The starting design was a 65-residue minibinder whose two helices lay against a largely helical surface of its target, a DUF6431 domain-containing protein from Clostridia.

Target sequence: MQKIYDFKISPFIYEKLGVENKFPVLNTCPACKANVILKRHGFYYRNIYLLKRNLRIPICRYYCPSCQKTTSLLPIFLIPYYQLPLKLIFTAIKEKILHGKNIFSLVRQHLSFLKKRFFKNLNIMEAFFRDLKFKDFIPKDINKKAMKIVKMIWVSPEETFSRKFFHHFSRSFMTP

Starting binder sequence: QEFVINENVDEEVLEEAQADFIIAFLVGLLDAAKGGEDVEKLIKEFQELKKEFNELVDAIRRRNA

A model of the two together, with the target as the first chain:
């Protein structure tokens, strides 16, 4: 289970304080709705990828003594950077195309953030295609390059490409 | 499948939508690689949604023809 909470501080201050942040007392289980005090159940860490700096922040877990499920307390500032389900993003795109509907502010902010991350990583993605021995010219103009890379991915066999992509970038996180 | 369109949708709008969808998937793969999330579930979901997207595009092109 996950619960959003406004710590009323910036992501940078939250990272600095770490496990010393003021974590609230939770007295209702989000899963079973019991009126019980949830017990603090440790932390796990999440990476936040900002344009100029990456942060690594602790996420506090809570344990319900009634139903024995855990709840993660997510800072509200994660919402623009939180990985939304691909289906939710797709549905928003579809509704915009079909009905001219404005994409919800949360999804629109998330898409904007994803686009920024994509453009920041264009050179790494270009290098990956060259490691796969792709011979196509990739334009130097950043916008034309982005469109070329998108087109190359769209026509690629999804299972083979996606696994090679995943393994390639997983190796970059392997430290001695 | 039948689609209702409020406005004319041209090829430029469809290309932008395709780009947005691909970008969401690629950044999702990057996050899965960094966070150890279930990549196989993400790949399967993308394949299903890509099929739906292609069906949507085909329907729009038939209506615009």
């Amino acid at each position: 289970m996950q619960k959003i909470y406004d710590f009323k501080i910036s992501p940078f201050i939250y990272e600095k304080l770490g496990v010393e942040n003021k974590f609230p007392v939770l007295n209702t289980c989000p899963a079973c709705k019991a009126n019980v005090i949830l017990k603090r159940h440790g932390f796990y860490y999440r990476n936040i990828y900002l344009l100029k700096r990456n942060l690594r922040i602790p996420i506090c877990r809570y344990y319900c003594p009634s139903c024995q499920k855990t709840t993660s307390l997510l800072p509200i500032f994660l919402i623009p950077y939180y990985q939304l389900p691909l289906k939710l993003i797709f549905t928003a795109i579809k509704e915009k195309i079909l009905h001219g509907k404005n994409i919800f502010s949360l999804v629109r902010q998330h898409l904007s953030f994803l686009k920024k991350r994509f453009f920041k990583n264009l050179n790494i993605m270009e290098a990956f295609f060259r490691d796969l021995k792709f011979k196509d010219f990739i334009p130097k103009d950043i916008n034309k390059k982005a469109m070329k890379i998108v087109k190359m991915i769209w026509v690629s066999p999804e299972e083979t490409f996606s696994r090679k992509f995943f393994h390639h970038f997983s190796r970059s996180f392997m430290t001695p | 499948q039948e689609f209702v369109i409020n406005e004319n949708v041209d090829e430029e709008v469809l290309e932008e939508a395709q780009a947005d969808f691909i970008i969401a998937f690629l950044v999702g793969l990057l996050d899965a690689a960094k966070g150890g999330e279930d990549v196989e579930k993400l790949i399967k979901e993308f394949q299903e949604l890509k099929k739906e997207f292609n069906e949507l595009v085909d329907a729009i092109r038939r209506r615009n023809a």

Helix 1 laid nonpolar side chains, including F21, I22, L26 and L29, against target residues such as L86, F90, F118, W154 and F165, while its D20 and D31 paired with target K115 and R117. Helix 2 also covered target L86, F90 and W154, and reached I97 and L98. All structures and binding effects here were computed, and none was measured. Each variant was built on the best design so far, called the parent.

## Variant 1: A33L+G35A

Against the target, A33L+G35A was predicted to perform worse than the parent. Binder A33 had nestled against target F166, F169 and S170. Leucine kept only the phenylalanines, and binder E40 lost its salt bridge to target R163. Position 35 made no steady contact in either form, so crowding at 33 was the likelier cause, though it was not isolated.

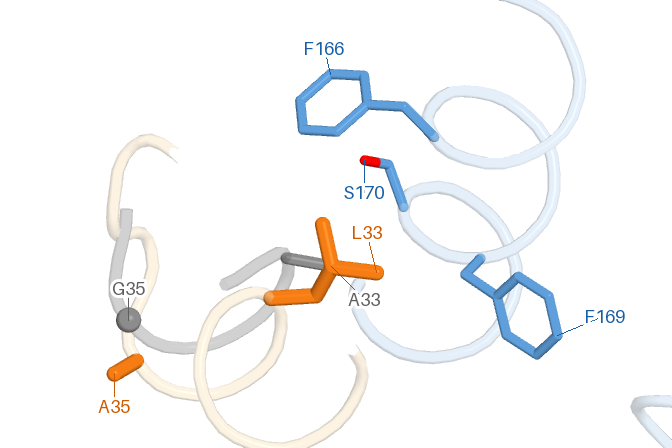
A33L+G35A is shown with target F166, F169 and S170, with old side chains gray, new ones orange and target residues blue. Only one of the repeated predictions is pictured each time, with dashes for its possible hydrogen bonds; the text follows the consensus of the predictions, so the two can differ.

## Variant 2: G28L+L56M

Relative to the parent, G28L+L56M made a better predicted binder. Where glycine had offered no side chain, L28 reached target L86. In helix 2, M56 retained leucine's contacts with target I97 and L98 and added K94. Either added contact could have helped, as could leucine's greater preference for helices over glycine. This variant became the parent.

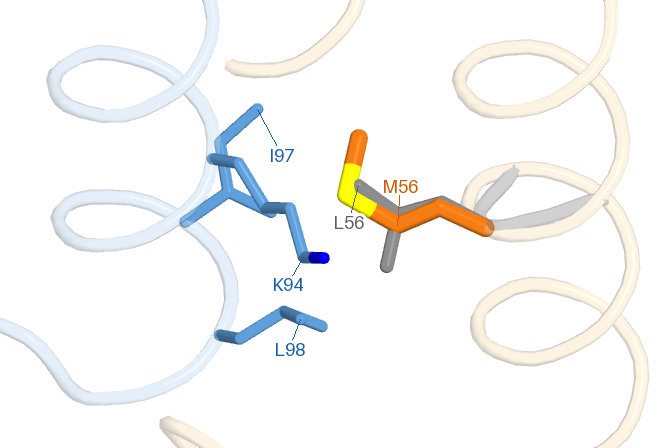
L56M is shown with target K94, I97 and L98.

## Variant 3: A33L+M56Y

The A33L+M56Y variant was expected to bind far worse. L33 reached no target residue beyond those alanine already touched, and Y56 gave up target K94. Binder L26 and L29 also lost target F161 and S162, respectively. A second setback involving A33L suggested limited room there, although the rigid tyrosine ring may have shared the blame.

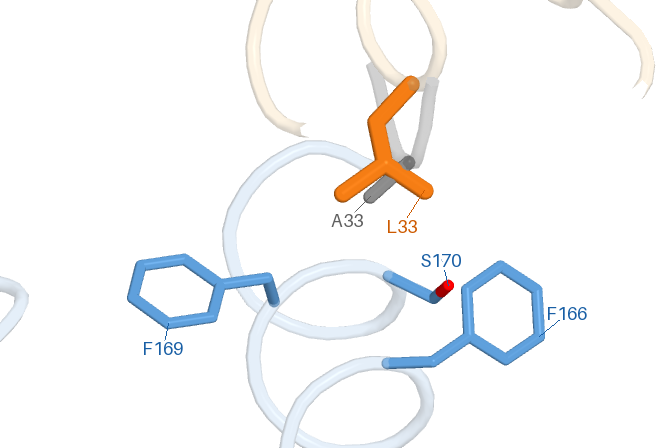
A33L is shown with target F166, F169 and S170.

## Variant 4: Q18D+E45H

In the prediction, Q18D+E45H performed far worse than the parent. D18 still touched target W154 but lacked glutamine's hydrogen bond to K151. Position 45, previously grazing target L86 and K87, now met Q83. The binder shifted, separating its F21 from target W154 and its L42 from target L86. This disturbed packing may explain the decline, but it could not be assigned to one substitution.

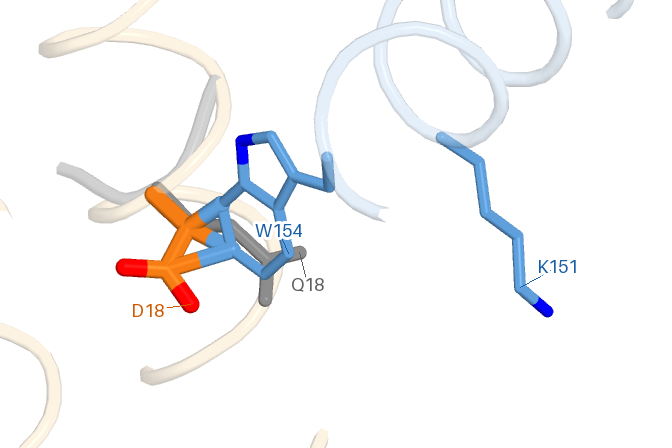
Q18D is shown with target K151 and W154.

## Variant 5: E15L+K34L

E15L+K34L gave a binder computed to be about equivalent to the parent. Target K151 lost both its salt bridge with binder E15 and its hydrogen bond with Q18. L34 kept contact with target F173 while removing a positive charge near target R117. Relief of repulsion may have offset the losses, or these polar interactions may have mattered little. The parent was retained.

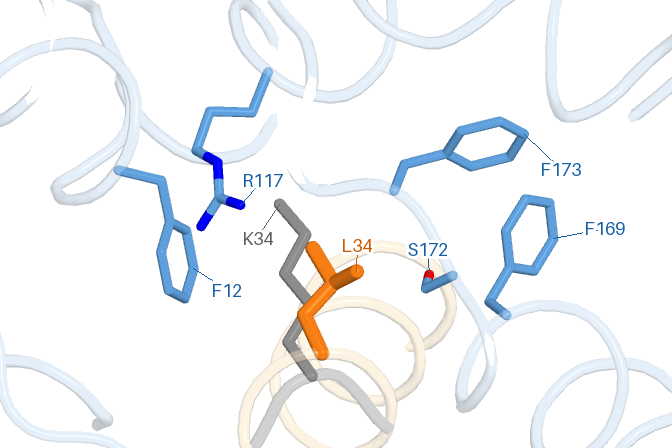
K34L is shown with target residues including R117, F169 and F173.

## Variant 6: Q18M+I22V

The Q18M+I22V variant was predicted to bind better. M18 traded the hydrogen bond to target K151 for contact with V150 and stayed against W154. The smaller V22 touched the same target residues as isoleucine: V150, I153 and W154. A flexible nonpolar chain beside a compact one plausibly fitted this hydrophobic patch well, although their separate contributions were unknown. Both were carried into the new parent.

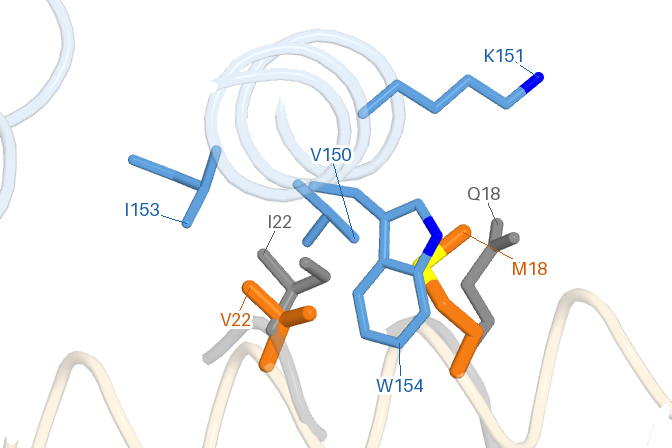
Q18M+I22V is shown with target V150, K151, I153 and W154.

## Variant 7: V4N+I5V

As modelled, V4N+I5V performed on par with the parent. Both positions lay in the binder's N-terminal loop and only brushed the target around L98 and H99, before and after substitution. Such peripheral side chains probably contributed little, and neither change was kept.

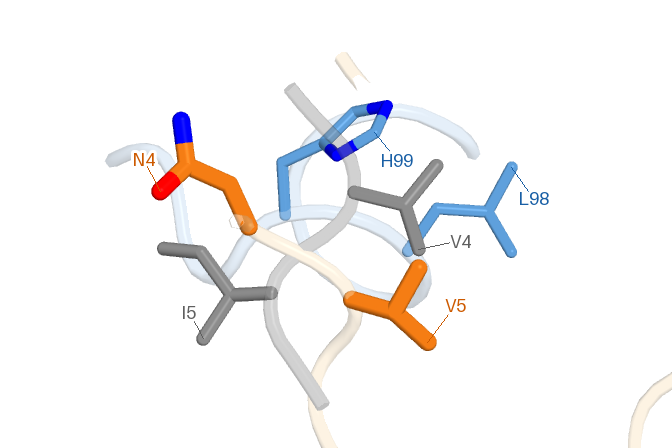
V4N+I5V is shown with target L98 and H99.

## Variant 8: I23Y+F53V

Relative to the parent, I23Y+F53V made a far poorer predicted binder. Y23 added target F119 to its existing neighbours K115, F118 and V150, but the salt bridges from binder E15 and D20 disappeared. V53 still met target F90 and W154, with much less surface than phenylalanine. Excess bulk at 23, loss of aromatic packing at 53, or both could have been responsible.

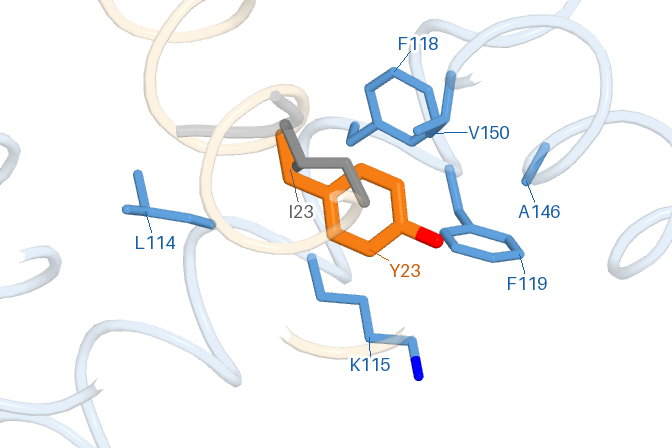
I23Y is shown with target residues including K115, F118, F119 and V150.

## Variant 9: V4E+G35D

The V4E+G35D variant was expected to bind about as well as the parent and was not adopted. Like valine, E4 merely skimmed target L98 and H99, while position 35 remained without a lasting partner. The added negative charges were presumably tolerated because they lay outside the packed interface.

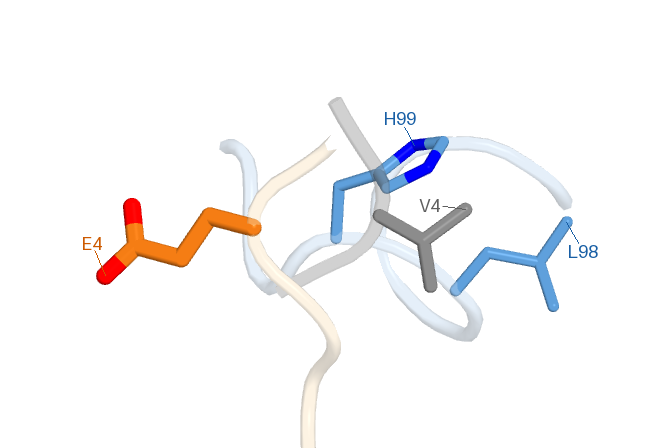
V4E is shown with target L98 and H99.

## Variant 10: L28Q+K34E

Against the target, L28Q+K34E was predicted to perform on par with the parent. Q28 exchanged contact with target L86 for contact with Q83 and a hydrogen bond to the L84 backbone. E34 stayed against target F173 and formed a salt bridge with R117. The new polar interactions may only have compensated for lost hydrophobic packing, since polar groups must shed water to pair. The parent stayed unchanged.

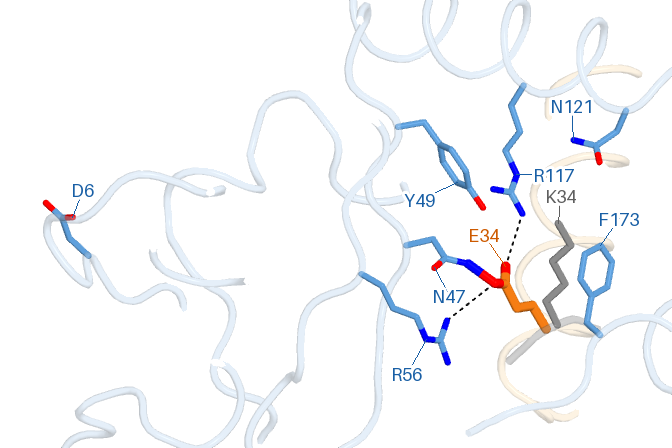
K34E is shown with target residues including R117, N121 and F173.

## Variant 11: L28K+K50E

L28K+K50E produced a far poorer binder in the computation. No reliable bound arrangement emerged, so the new contacts could not be described. In the parent, L28 had rested on target L86, while K50 lay against target W154 and hydrogen-bonded to its backbone. Lysine at 28 may have put charge against a nonpolar surface, and glutamate at 50 would lack lysine's hydrogen-bond donor.

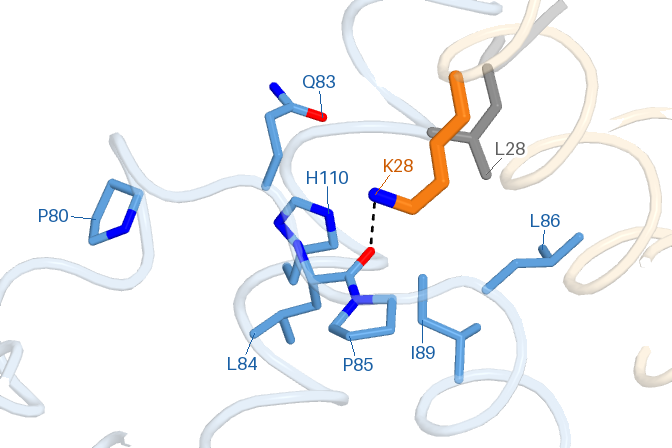
L28K is shown with target residues including Q83, L84 and L86.

## Variant 12: F25I+L29I

The F25I+L29I variant was predicted to bind far worse. I25 still touched target L86, but I29 retained only F166 of the target's F165 and F166 pair. Binder I23, A33 and L42 also lost contacts. Isoleucine branches close to the backbone, and it may have lacked the reach or shape needed at one or both of these central helix 1 positions.

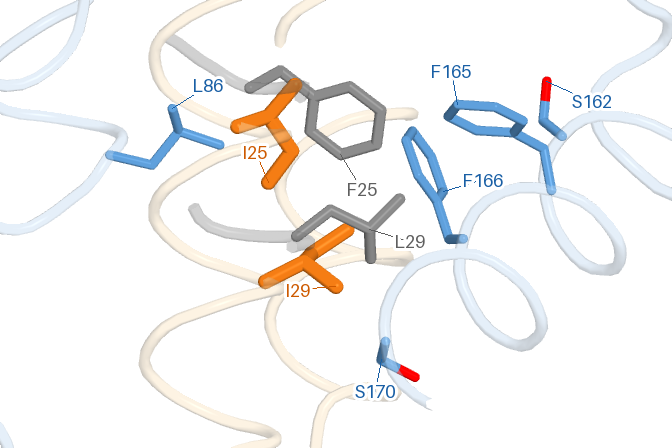
F25I+L29I is shown with target residues including L86, F165 and F166.

## Variant 13: V39M+E45M

In the model, V39M+E45M performed about as well as the parent. M39 met target F166 just as valine had, and M45 added target L86 to the existing contact with K87. Extra nonpolar surface along this part of helix 2 brought no evident benefit, and the pair was not carried forward.

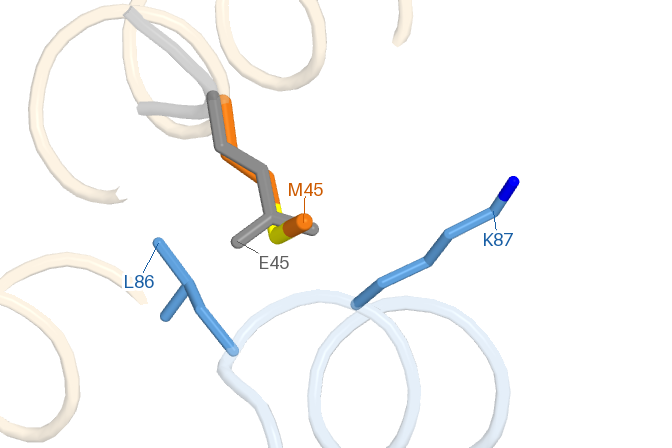
E45M is shown with target L86 and K87.

## Variant 14: E37L+F53I

Compared with the parent, E37L+F53I made a poorer predicted binder. Loop position 37 lost only a glancing contact with target F166. I53 remained against target F90 and W154, while binder E15 lost its salt bridge to target K151. Together with variant 8, this suggested that the two target rings favored an aromatic partner at 53, though neither variant changed that position alone.

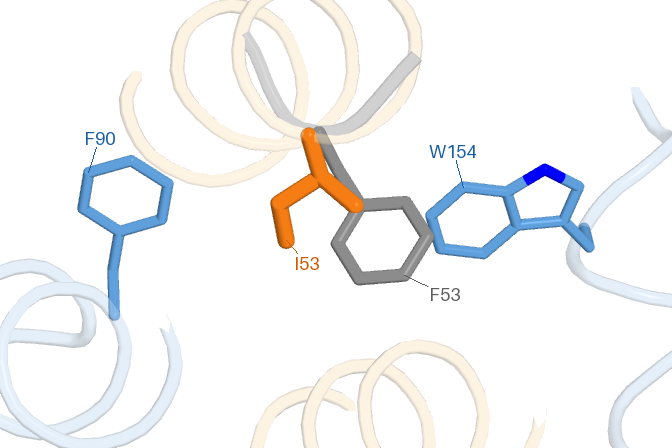
F53I is shown with target F90 and W154.

## Variant 15: V22I+L28V

The V22I+L28V variant was expected to bind worse. Restoring isoleucine at 22 preserved contact with target V150, I153 and W154. V28, however, left target L86 and only grazed Q83, and binder L42 lost L86 too. Valine provided neither leucine's reach nor glutamine's hydrogen bond, making position 28 a plausible cause, although added bulk at 22 could have contributed.

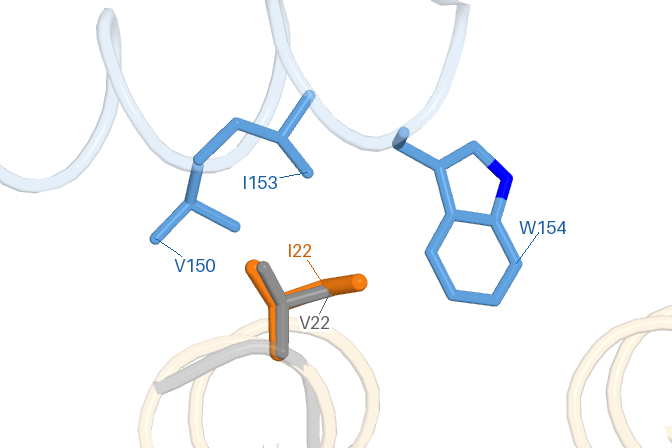
V22I is shown with target V150, I153 and W154.

## The final design

The best design was variant 6, which carried Q18M+I22V+G28L+L56M relative to the start. It was predicted to bind far better than the starting design, with a confidently modelled interface.

Final binder sequence: QEFVINENVDEEVLEEAMADFVIAFLVLLLDAAKGGEDVEKLIKEFQELKKEFNEMVDAIRRRNA

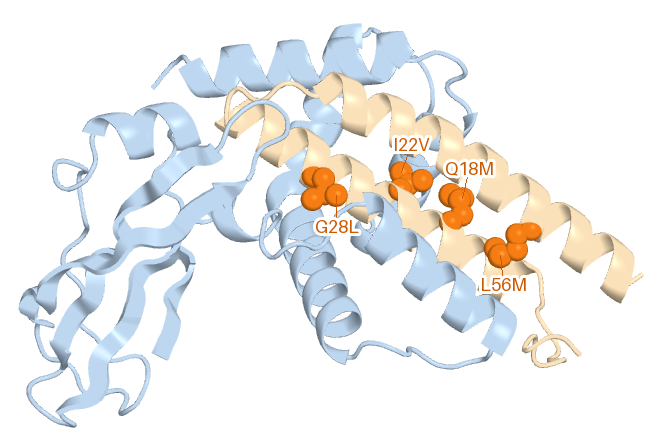
The final complex is shown with the target pale blue, the binder pale orange and side chains that differ from the start as orange spheres.

## What the target favored

The predictions favored a closely fitted hydrophobic face, although paired substitutions left individual preferences as inferences. On helix 1, this meant methionine at 18 and compact valine at 22 against target V150 and W154, phenylalanine at 25 and leucine at 28 against target L86, leucine at 29 against target F165 and F166, and a small residue at 33. On helix 2, it meant lysine at 50 by the target W154 backbone, an aromatic ring at 53 and flexible methionine at 56. Binder F21, L26 and the salt-bridging D20, D31, E40 and E52 also lined the interface but were never varied.

Binder positions 4, 5, 15, 34 and 39 accepted the changes tried without a net predicted gain. The predictions disfavored variants with added bulk at 23 or 33, tyrosine at 56, beta-branched residues at 25, 28, 29 or 53, or the charge changes Q18D, L28K and K50E. Across the central interface, side-chain shape appeared to matter as much as nonpolar character.